Side-chain replacements in an antibody against a PemK/MazF toxin

The target is a type II toxin-antitoxin system PemK/MazF family toxin from Verrucomicrobiota.

Target sequence: MKPWDIYTYEFEGAGAHPAVIVSHPDRVAKADWINVLLCTTQRANRPPKETEVRLNGADGLDWETLCRCDALWLVEKSKLKGKRGTVAQVRRRQIVNKINAAMGWKLV

Starting antibody Fv, numbered sequentially along each chain: VH: EVQLVESGGGLVQPGGSLRLSCAASGFTSGLFNANWVRQAPGKGLEWVSWIRNNGSEKYYADSVKGRFTISRDNAKNSLSLQMNSLRDEDTAVYYCARTIVTNSGRDKYVWGQGTTVTVSS VL: DIQMTQSPSSVSASVGDRVTITCRASQGIYDDLAWYQQKPGKAPKFLIYAADELQSGVPSRFSGSGSGTDFTLTISSLQPEDFATYYCLQLWSHPRTFGGGTKVEIK

This is the structural model for those sequences.
Amino acid sequence: MKPWDIYTYEFEGAGAHPAVIVSHPDRVAKADWINVLLCTTQRANRPPKETEVRLNGADGLDWETLCRCDALWLVEKSKLKGKRGTVAQVRRRQIVNKINAAMGWKLV
Amino acid sequence: EVQLVESGGGLVQPGGSLRLSCAASGFTSGLFNANWVRQAPGKGLEWVSWIRNNGSEKYYADSVKGRFTISRDNAKNSLSLQMNSLRDEDTAVYYCARTIVTNSGRDKYVWGQGTTVTVSS
Amino acid sequence: DIQMTQSPSSVSASVGDRVTITCRASQGIYDDLAWYQQKPGKAPKFLIYAADELQSGVPSRFSGSGSGTDFTLTISSLQPEDFATYYCLQLWSHPRTFGGGTKVEIK
Repeated sequence: MKPWDIYTYEFEGAGAHPAVIVSHPDRVAKADWINVLLCTTQRANRPPKETEVRLNGADGLDWETLCRCDALWLVEKSKLKGKRGTVAQVRRRQIVNKINAAMGWKLV
Repeated sequence: EVQLVESGGGLVQPGGSLRLSCAASGFTSGLFNANWVRQAPGKGLEWVSWIRNNGSEKYYADSVKGRFTISRDNAKNSLSLQMNSLRDEDTAVYYCARTIVTNSGRDKYVWGQGTTVTVSS
Repeated sequence: DIQMTQSPSSVSASVGDRVTITCRASQGIYDDLAWYQQKPGKAPKFLIYAADELQSGVPSRFSGSGSGTDFTLTISSLQPEDFATYYCLQLWSHPRTFGGGTKVEIK
């Protein structure tokens, strides 16, 4: 299990969704709880919102989803199931930029 | 238009071996998960095997485990199914199936036309 | 392994009829279900992914519904080219498994 891997997670009250791992590699290796981005249910038949990135078969998925870069969750690593894929290298910068934009973080 | 083309089918005796190949005709980009699916004469579809787009994971139907090996060479954009210890019940049309990305940047699932494997004494 | 029970095994229908085909999974698969069409001597054609999303180029008379364990493919007004065998496939877990198929025949 590594950063940028896409797993399935059962989100309380929302059901199973694809989840993109975004914690630092050391945290993914050592911690019991890690950060993920929630993706929509695997329906992606609409244009992405400003805070979303489309993931598809190039990311190892069987079907498209929208990664919600503003939907950062803390999840229990042991409950991540069913590896779906890994975010393609060329897409990772776009996701990082949208996370930063969604959080409003600036260098100070 | 992208088409998938299977090859390597034929007539073989029980206990024999065949290697199936799947190639894409036309321009493609990216790496995608791939499947082999078979259909025996007069029967339904049976999933045979699957391989992750980077080759890191492989899965097989119980009916073929230990006898069939799925492989890919991403540098050559090739997909193969090595079939060993063939049995009469392996007689089928074998299809490869995978995703492509269209000009719109959206996924489309495509199937090949199939290659026939006949296992007969 | 997840078993997919598809029903009916065959249906006789006339052009213009509404046809409903069902698949039931032996355990929950969320919406990780696809539908395929196959005509005799031809490769399968992908119709629906994620239980209810039509692939580009599939006529709007086809629709899918369901989640969890119970899924439905509907043809709202059967056309002559729709006489075929239809399969569901679950993609939630390995091994992936097809339903037994439903043959739609001319009445």

All structures and binding outcomes here are computational estimates, and none has been measured.

1. What happens on changing light Asp32 to Asn? The aspartate rests against target Trp63 and forms a salt bridge with target Arg84. Prediction: Computed binding goes up, and this mutant becomes the incumbent, the design that further replacements build on. Asn32 only grazes those residues, while light Ala50 and Asp52 reach target Gln42. The contacts do not clearly explain why giving up the salt bridge pays.

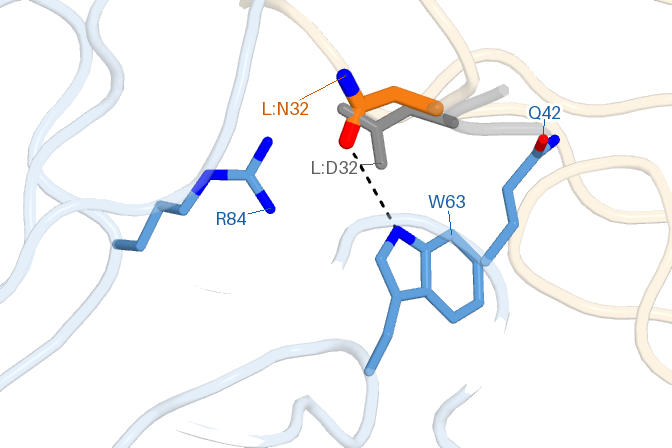
Light Asp32 to Asn near target Gln42, Trp63 and Arg84, with the old side chain gray, the new one orange and target residues blue. Each close-up shows one of several predicted models, with close polar atoms joined by dashes; some don't hold up in repeat predictions, and the text doesn't count them.

2. How does light Glu53 to Ile fare? The glutamate touches target Gln42 and hydrogen-bonds to the backbone of target Arg43. Prediction: The ranking hardly moves, and the incumbent stays. Isoleucine keeps the Gln42 contact, suggesting that the hydrogen bond is dispensable.

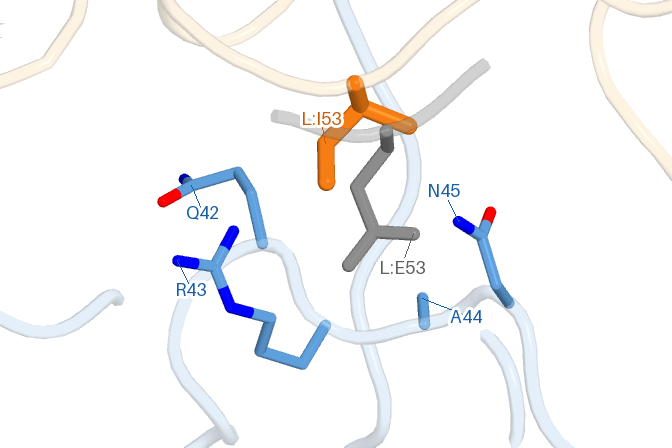
Light Glu53 to Ile beside target Gln42 through Asn45.

3. What about heavy Asp107 to Tyr with light Tyr30 to His? Asp107 contacts target Asn56 and Glu64 and bonds to the target's Gly57 backbone; Tyr30 bonds to target Glu10 and touches Ala16. Prediction: The mutant ranks lower. Tyr107 bonds to Asn56 but loses Gly57 and Glu64, and His30 retains only Ala16. Either loss could be responsible.

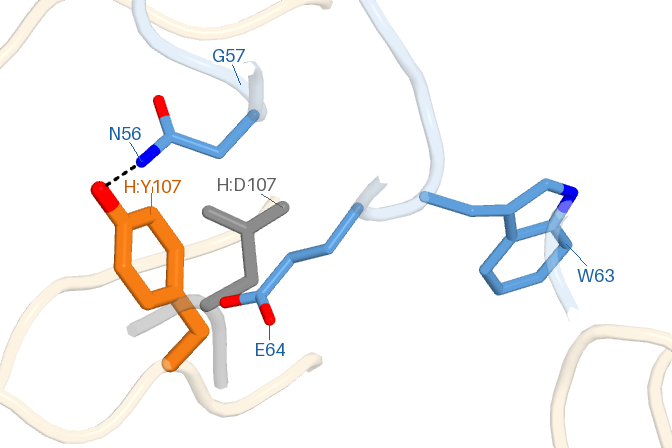
Heavy Asp107 to Tyr among target Asn56, Gly57, Trp63 and Glu64.

4. What follows from heavy Asn33 to Lys plus light Arg96 to Asn? Asn33 hydrogen-bonds to target Gly60 and Asp62, and Arg96 forms a salt bridge with that same aspartate. Prediction: Computed binding drops sharply, and no reliable pose emerges. Disturbing the polar contacts around Asp62 is a plausible cause.

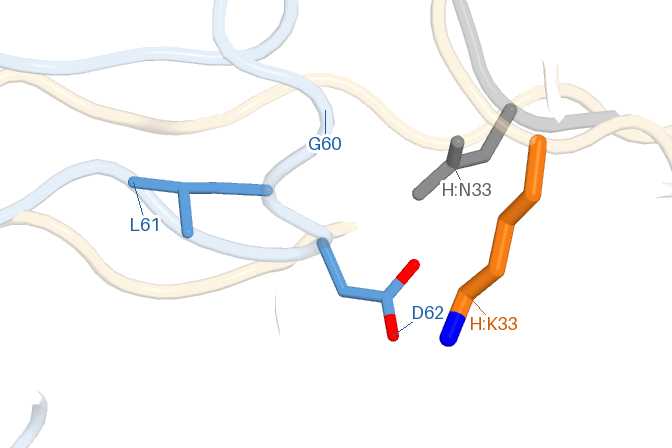
Heavy Asn33 to Lys, overlaid on the earlier pose, near target Gly60, Leu61 and Asp62.

5. And if light Arg96 to Asn comes with light Asp52 to Ala? Arg96 pairs with target Asp62, while Asp52 lies against target Gln42. Prediction: This mutant is strongly disfavored by the calculation and cannot be placed with confidence. Suspicion falls on Asn96, shared with the previous mutant, though neither isolates it.

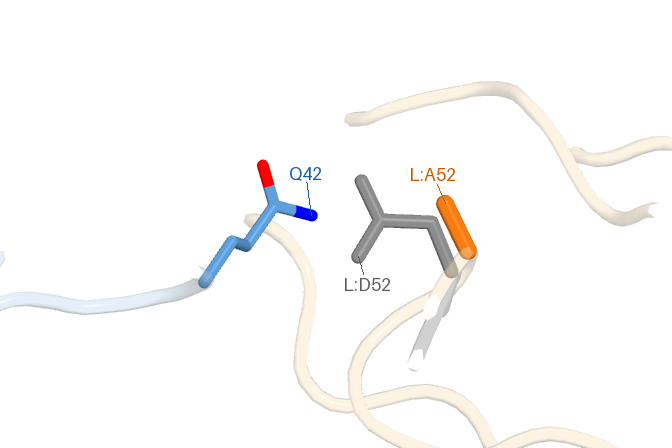
Light Asp52 to Ala, overlaid on the earlier pose, beside target Gln42.

6. What do heavy Asp107 to Arg and heavy Tyr109 to Asp do together? Asp107 meets target Asn56, Gly57 and Glu64; Tyr109 leans on target Trp63 and bonds to the Glu64 backbone. Prediction: Binding is predicted to be far weaker, with no trustworthy pose. Arginine may be too long for its site, and aspartate may be a poor substitute for a ring beside tryptophan.

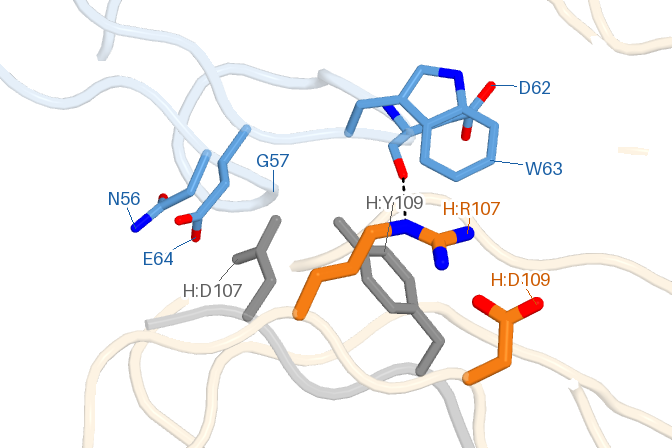
Heavy Asp107 to Arg and Tyr109 to Asp, with target Asn56, Gly57 and Asp62 through Glu64.

7. How does heavy Asn53 to Asp combine with light Tyr49 to His? Asn53 skims the target loop from Gly57 to Gly60, and Tyr49, a framework residue, sits against target Trp63. Prediction: The pair ranks far lower, and its placement is uncertain. Histidine may cover Trp63 less well, or the added negative charge may repel target Asp59.

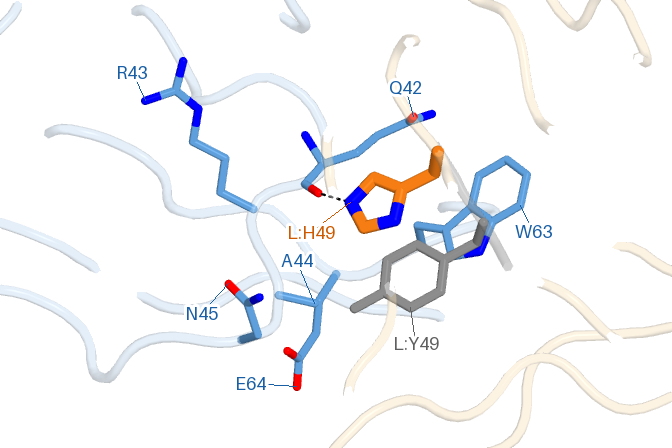
Light Tyr49 to His near target Gln42 through Asn45, Trp63 and Glu64.

8. What comes of heavy Asp107 to Asn with light Asn32 to Tyr? Asp107 bonds to target Gly57 and lies close to the like-charged target Glu64; Asn32 brushes target Trp63 and Arg84. Prediction: The calculation favors this mutant, and both replacements carry forward. Asn107 keeps the aspartate's hydrogen bonds without its charge, while Tyr32 bonds to target Thr8 and presses against Gln42 and Arg84. Less repulsion, fuller packing or both could account for the gain.

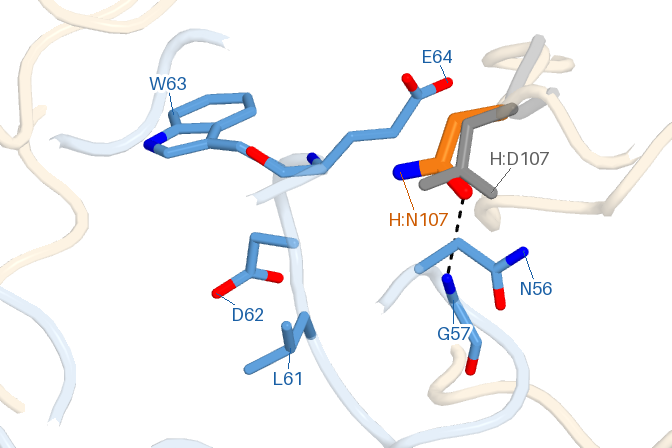
Heavy Asp107 to Asn amid target Asn56, Gly57 and Leu61 through Glu64.

9. Where do heavy Val101 to Arg and light Leu91 to Glu lead? Val101 rests on target Asn56 and Gly57, and Leu91 on target Trp63. Prediction: Computed binding goes down. Arg101 scarcely reaches Asn56, and Glu91 trades packing against Trp63 for a hydrogen bond. Lost nonpolar contact at either site is a likely cost.

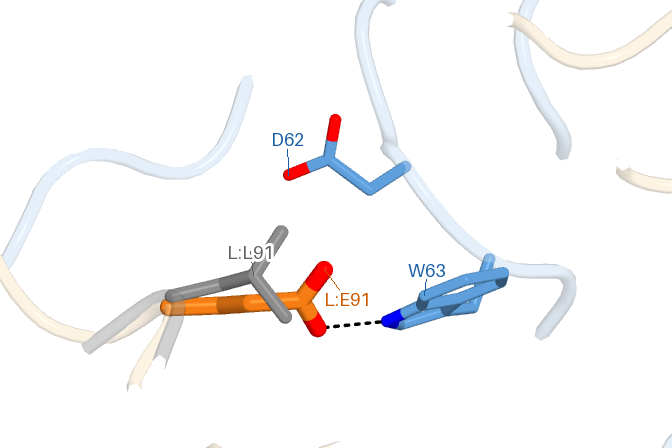
Light Leu91 to Glu beside target Asp62 and Trp63.

10. What is the effect of heavy Glu57 to Asp plus heavy Asn107 to Leu? Glu57 grazes target Lys83, while Asn107 contacts target Asn56 and Glu64 and bonds to the Gly57 backbone. Prediction: The mutant is predicted to bind more weakly. Asp57 remains peripheral, and Leu107 touches target Asn56 and Trp63 but loses the Gly57 bond, making it the likelier cause.

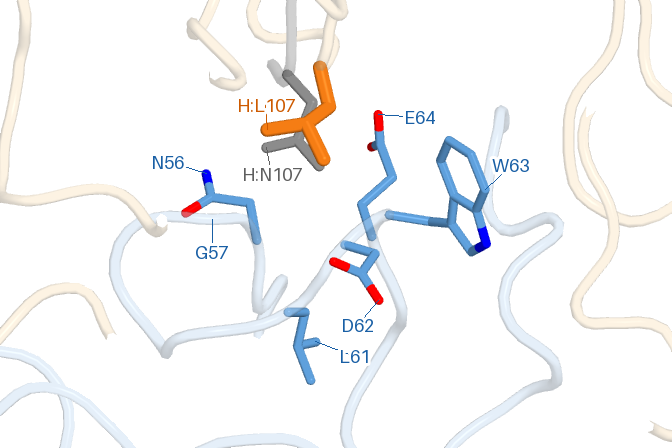
Heavy Asn107 to Leu with target Asn56, Gly57, Trp63 and Glu64.

11. Do light Tyr32 to Met and light Leu91 to Ile shift the ranking? Tyr32 meets target Thr8, Gln42 and Arg84, and Leu91 meets target Trp63 and Arg84. Prediction: Computed binding is about level, so the incumbent remains. The Thr8 bond disappears, but both new side chains lie against Trp63, which may compensate.

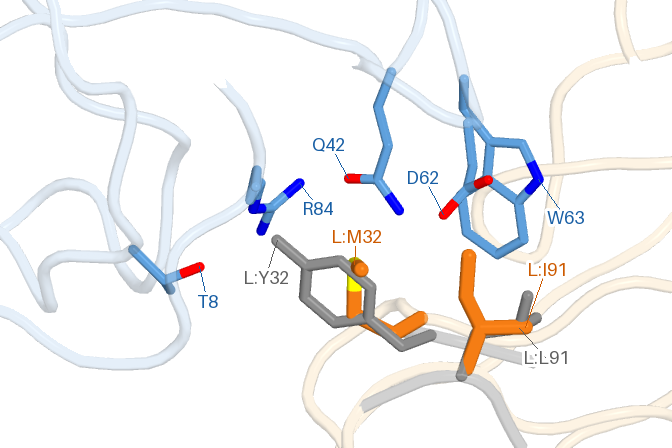
Light Tyr32 to Met and Leu91 to Ile among target Thr8, Gln42, Asp62, Trp63 and Arg84.

12. What does heavy Arg52 to Tyr do? The arginine hydrogen-bonds to the target backbone at Lys83 and Arg84. Prediction: Predicted binding is stronger, making this the incumbent. Tyrosine settles against target Gly60 and Gly85 and bonds to the Thr86 backbone. Glycines leave the main chain exposed, which probably suits a flat ring.

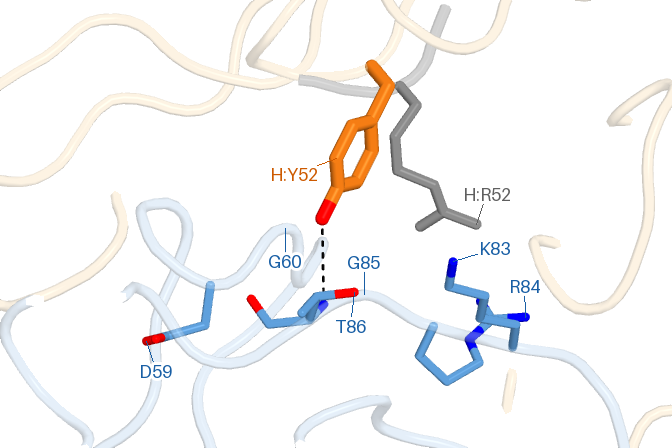
Heavy Arg52 to Tyr near target Asp59, Gly60 and Lys83 through Thr86.

13. How about light Tyr32 to His? The tyrosine now bonds to target Thr8 and contacts Trp63 and Arg84. Prediction: The mutant roughly ties with the incumbent and is not kept. Histidine retains the Trp63 and Arg84 packing and bonds to Arg84 instead of Thr8, apparently an even trade.

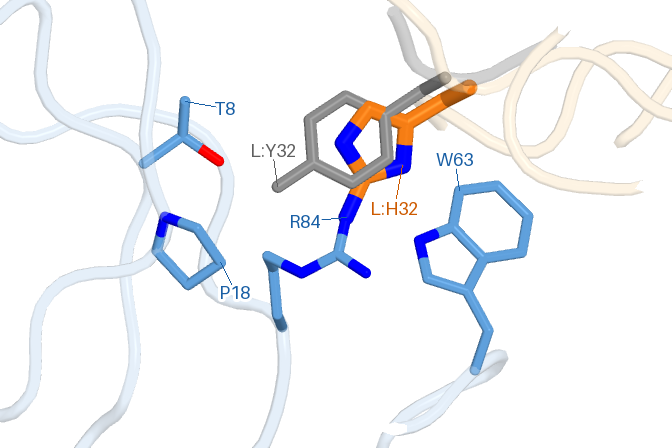
Light Tyr32 to His with target Thr8, Pro18, Trp63 and Arg84.

14. What results from heavy Asn107 to Lys? The asparagine nestles against target Asn56 and Glu64 and bonds to the target backbone at Gly57 and Asp62. Prediction: Computed binding falls steeply. Lysine keeps only a contact with Glu64. Although its charge complements that glutamate, a compact hydrogen-bonding group seems to matter more.

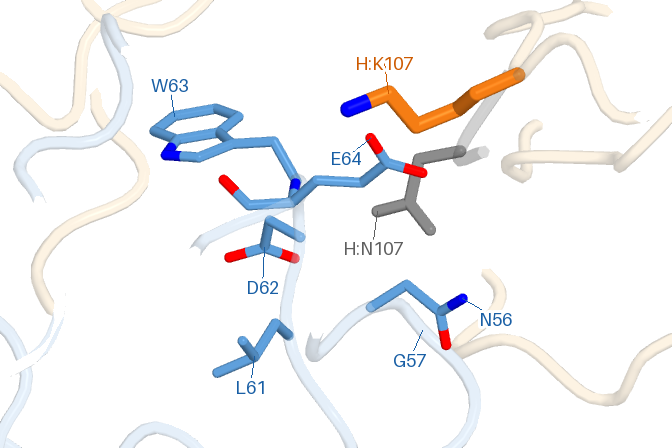
Heavy Asn107 to Lys among target Asn56, Gly57 and Leu61 through Glu64.

15. Where does light Arg96 to His rank? The arginine forms a salt bridge with target Asp62 but also sits near the positive target Arg84. Prediction: It ranks below the incumbent. The shorter, mostly neutral histidine hardly reaches Asp62, suggesting that the salt bridge outweighs any repulsion from Arg84.

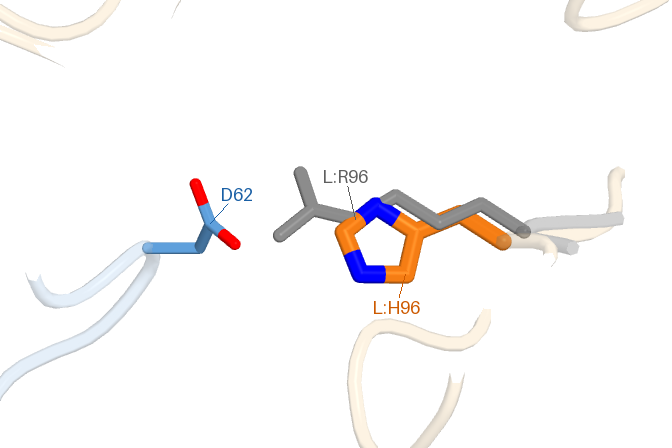
Light Arg96 to His beside target Asp62, with the earlier binder overlaid on the mutant's pose.

16. What happens with heavy Phe32 to Gly and heavy Tyr52 to Arg? Phe32 covers target Gly57 and Ala58, and Tyr52 contacts target Gly60, Gly85 and Thr86. Prediction: The mutant is predicted to bind more tightly and becomes the incumbent. Gly32 makes little contact, Arg52 bonds to the target backbone at Gly60 and Arg84, and heavy Asn33 gains a bond to target Asp62. Only Gly32 separates this design from the lower-ranked mutant 8, so removing the ring appears to help, perhaps by letting neighboring loops settle closer.

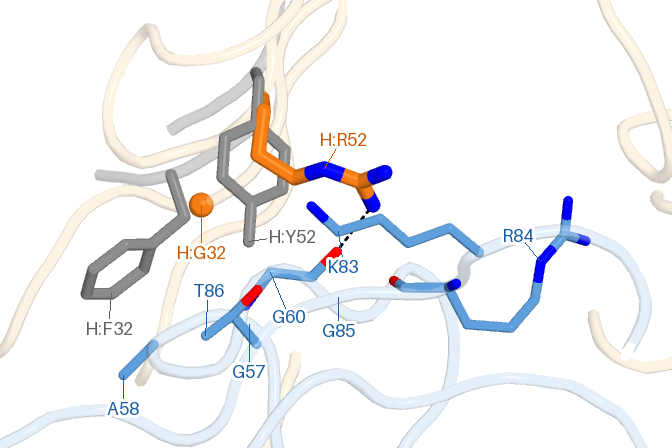
Heavy Phe32 to Gly and Tyr52 to Arg near target Gly57, Ala58, Gly60 and Lys83 through Thr86.

Mutant 16 is the best overall, with far stronger predicted binding than the start. Its net replacements are heavy Phe32 to Gly, heavy Asp107 to Asn and light Asp32 to Tyr.

Final sequence: VH: EVQLVESGGGLVQPGGSLRLSCAASGFTSGLGNANWVRQAPGKGLEWVSWIRNNGSEKYYADSVKGRFTISRDNAKNSLSLQMNSLRDEDTAVYYCARTIVTNSGRNKYVWGQGTTVTVSS VL: DIQMTQSPSSVSASVGDRVTITCRASQGIYDYLAWYQQKPGKAPKFLIYAADELQSGVPSRFSGSGSGTDFTLTISSLQPEDFATYYCLQLWSHPRTFGGGTKVEIK

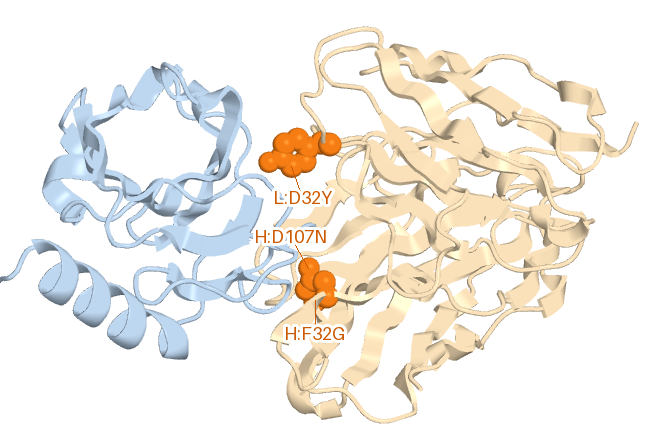
The final complex, with the target pale blue, the binder pale orange and side chains that differ from the start as orange spheres.

The predictions favor a binder that surrounds target Trp63 with aromatic and nonpolar side chains, here heavy Tyr109 and light Tyr32, Tyr49 and Leu91. Light 32 also accepts histidine, or methionine alongside light Ile91. Target Asp62 calls for polar partners, with light Arg96 supplying a salt bridge and heavy Asn33 a hydrogen bond. Heavy 107 does best with a compact, neutral amide that bonds to the target backbone. Heavy 52 can hold tyrosine or arginine, the latter ranking highest with glycine at heavy 32.

The clearest things to avoid, by these calculations, are lysine at heavy 107 and the loss of light Arg96. Bulky or nonpolar groups at heavy 107 and acids beside target Trp63 also look unfavorable, though that evidence comes only from paired replacements.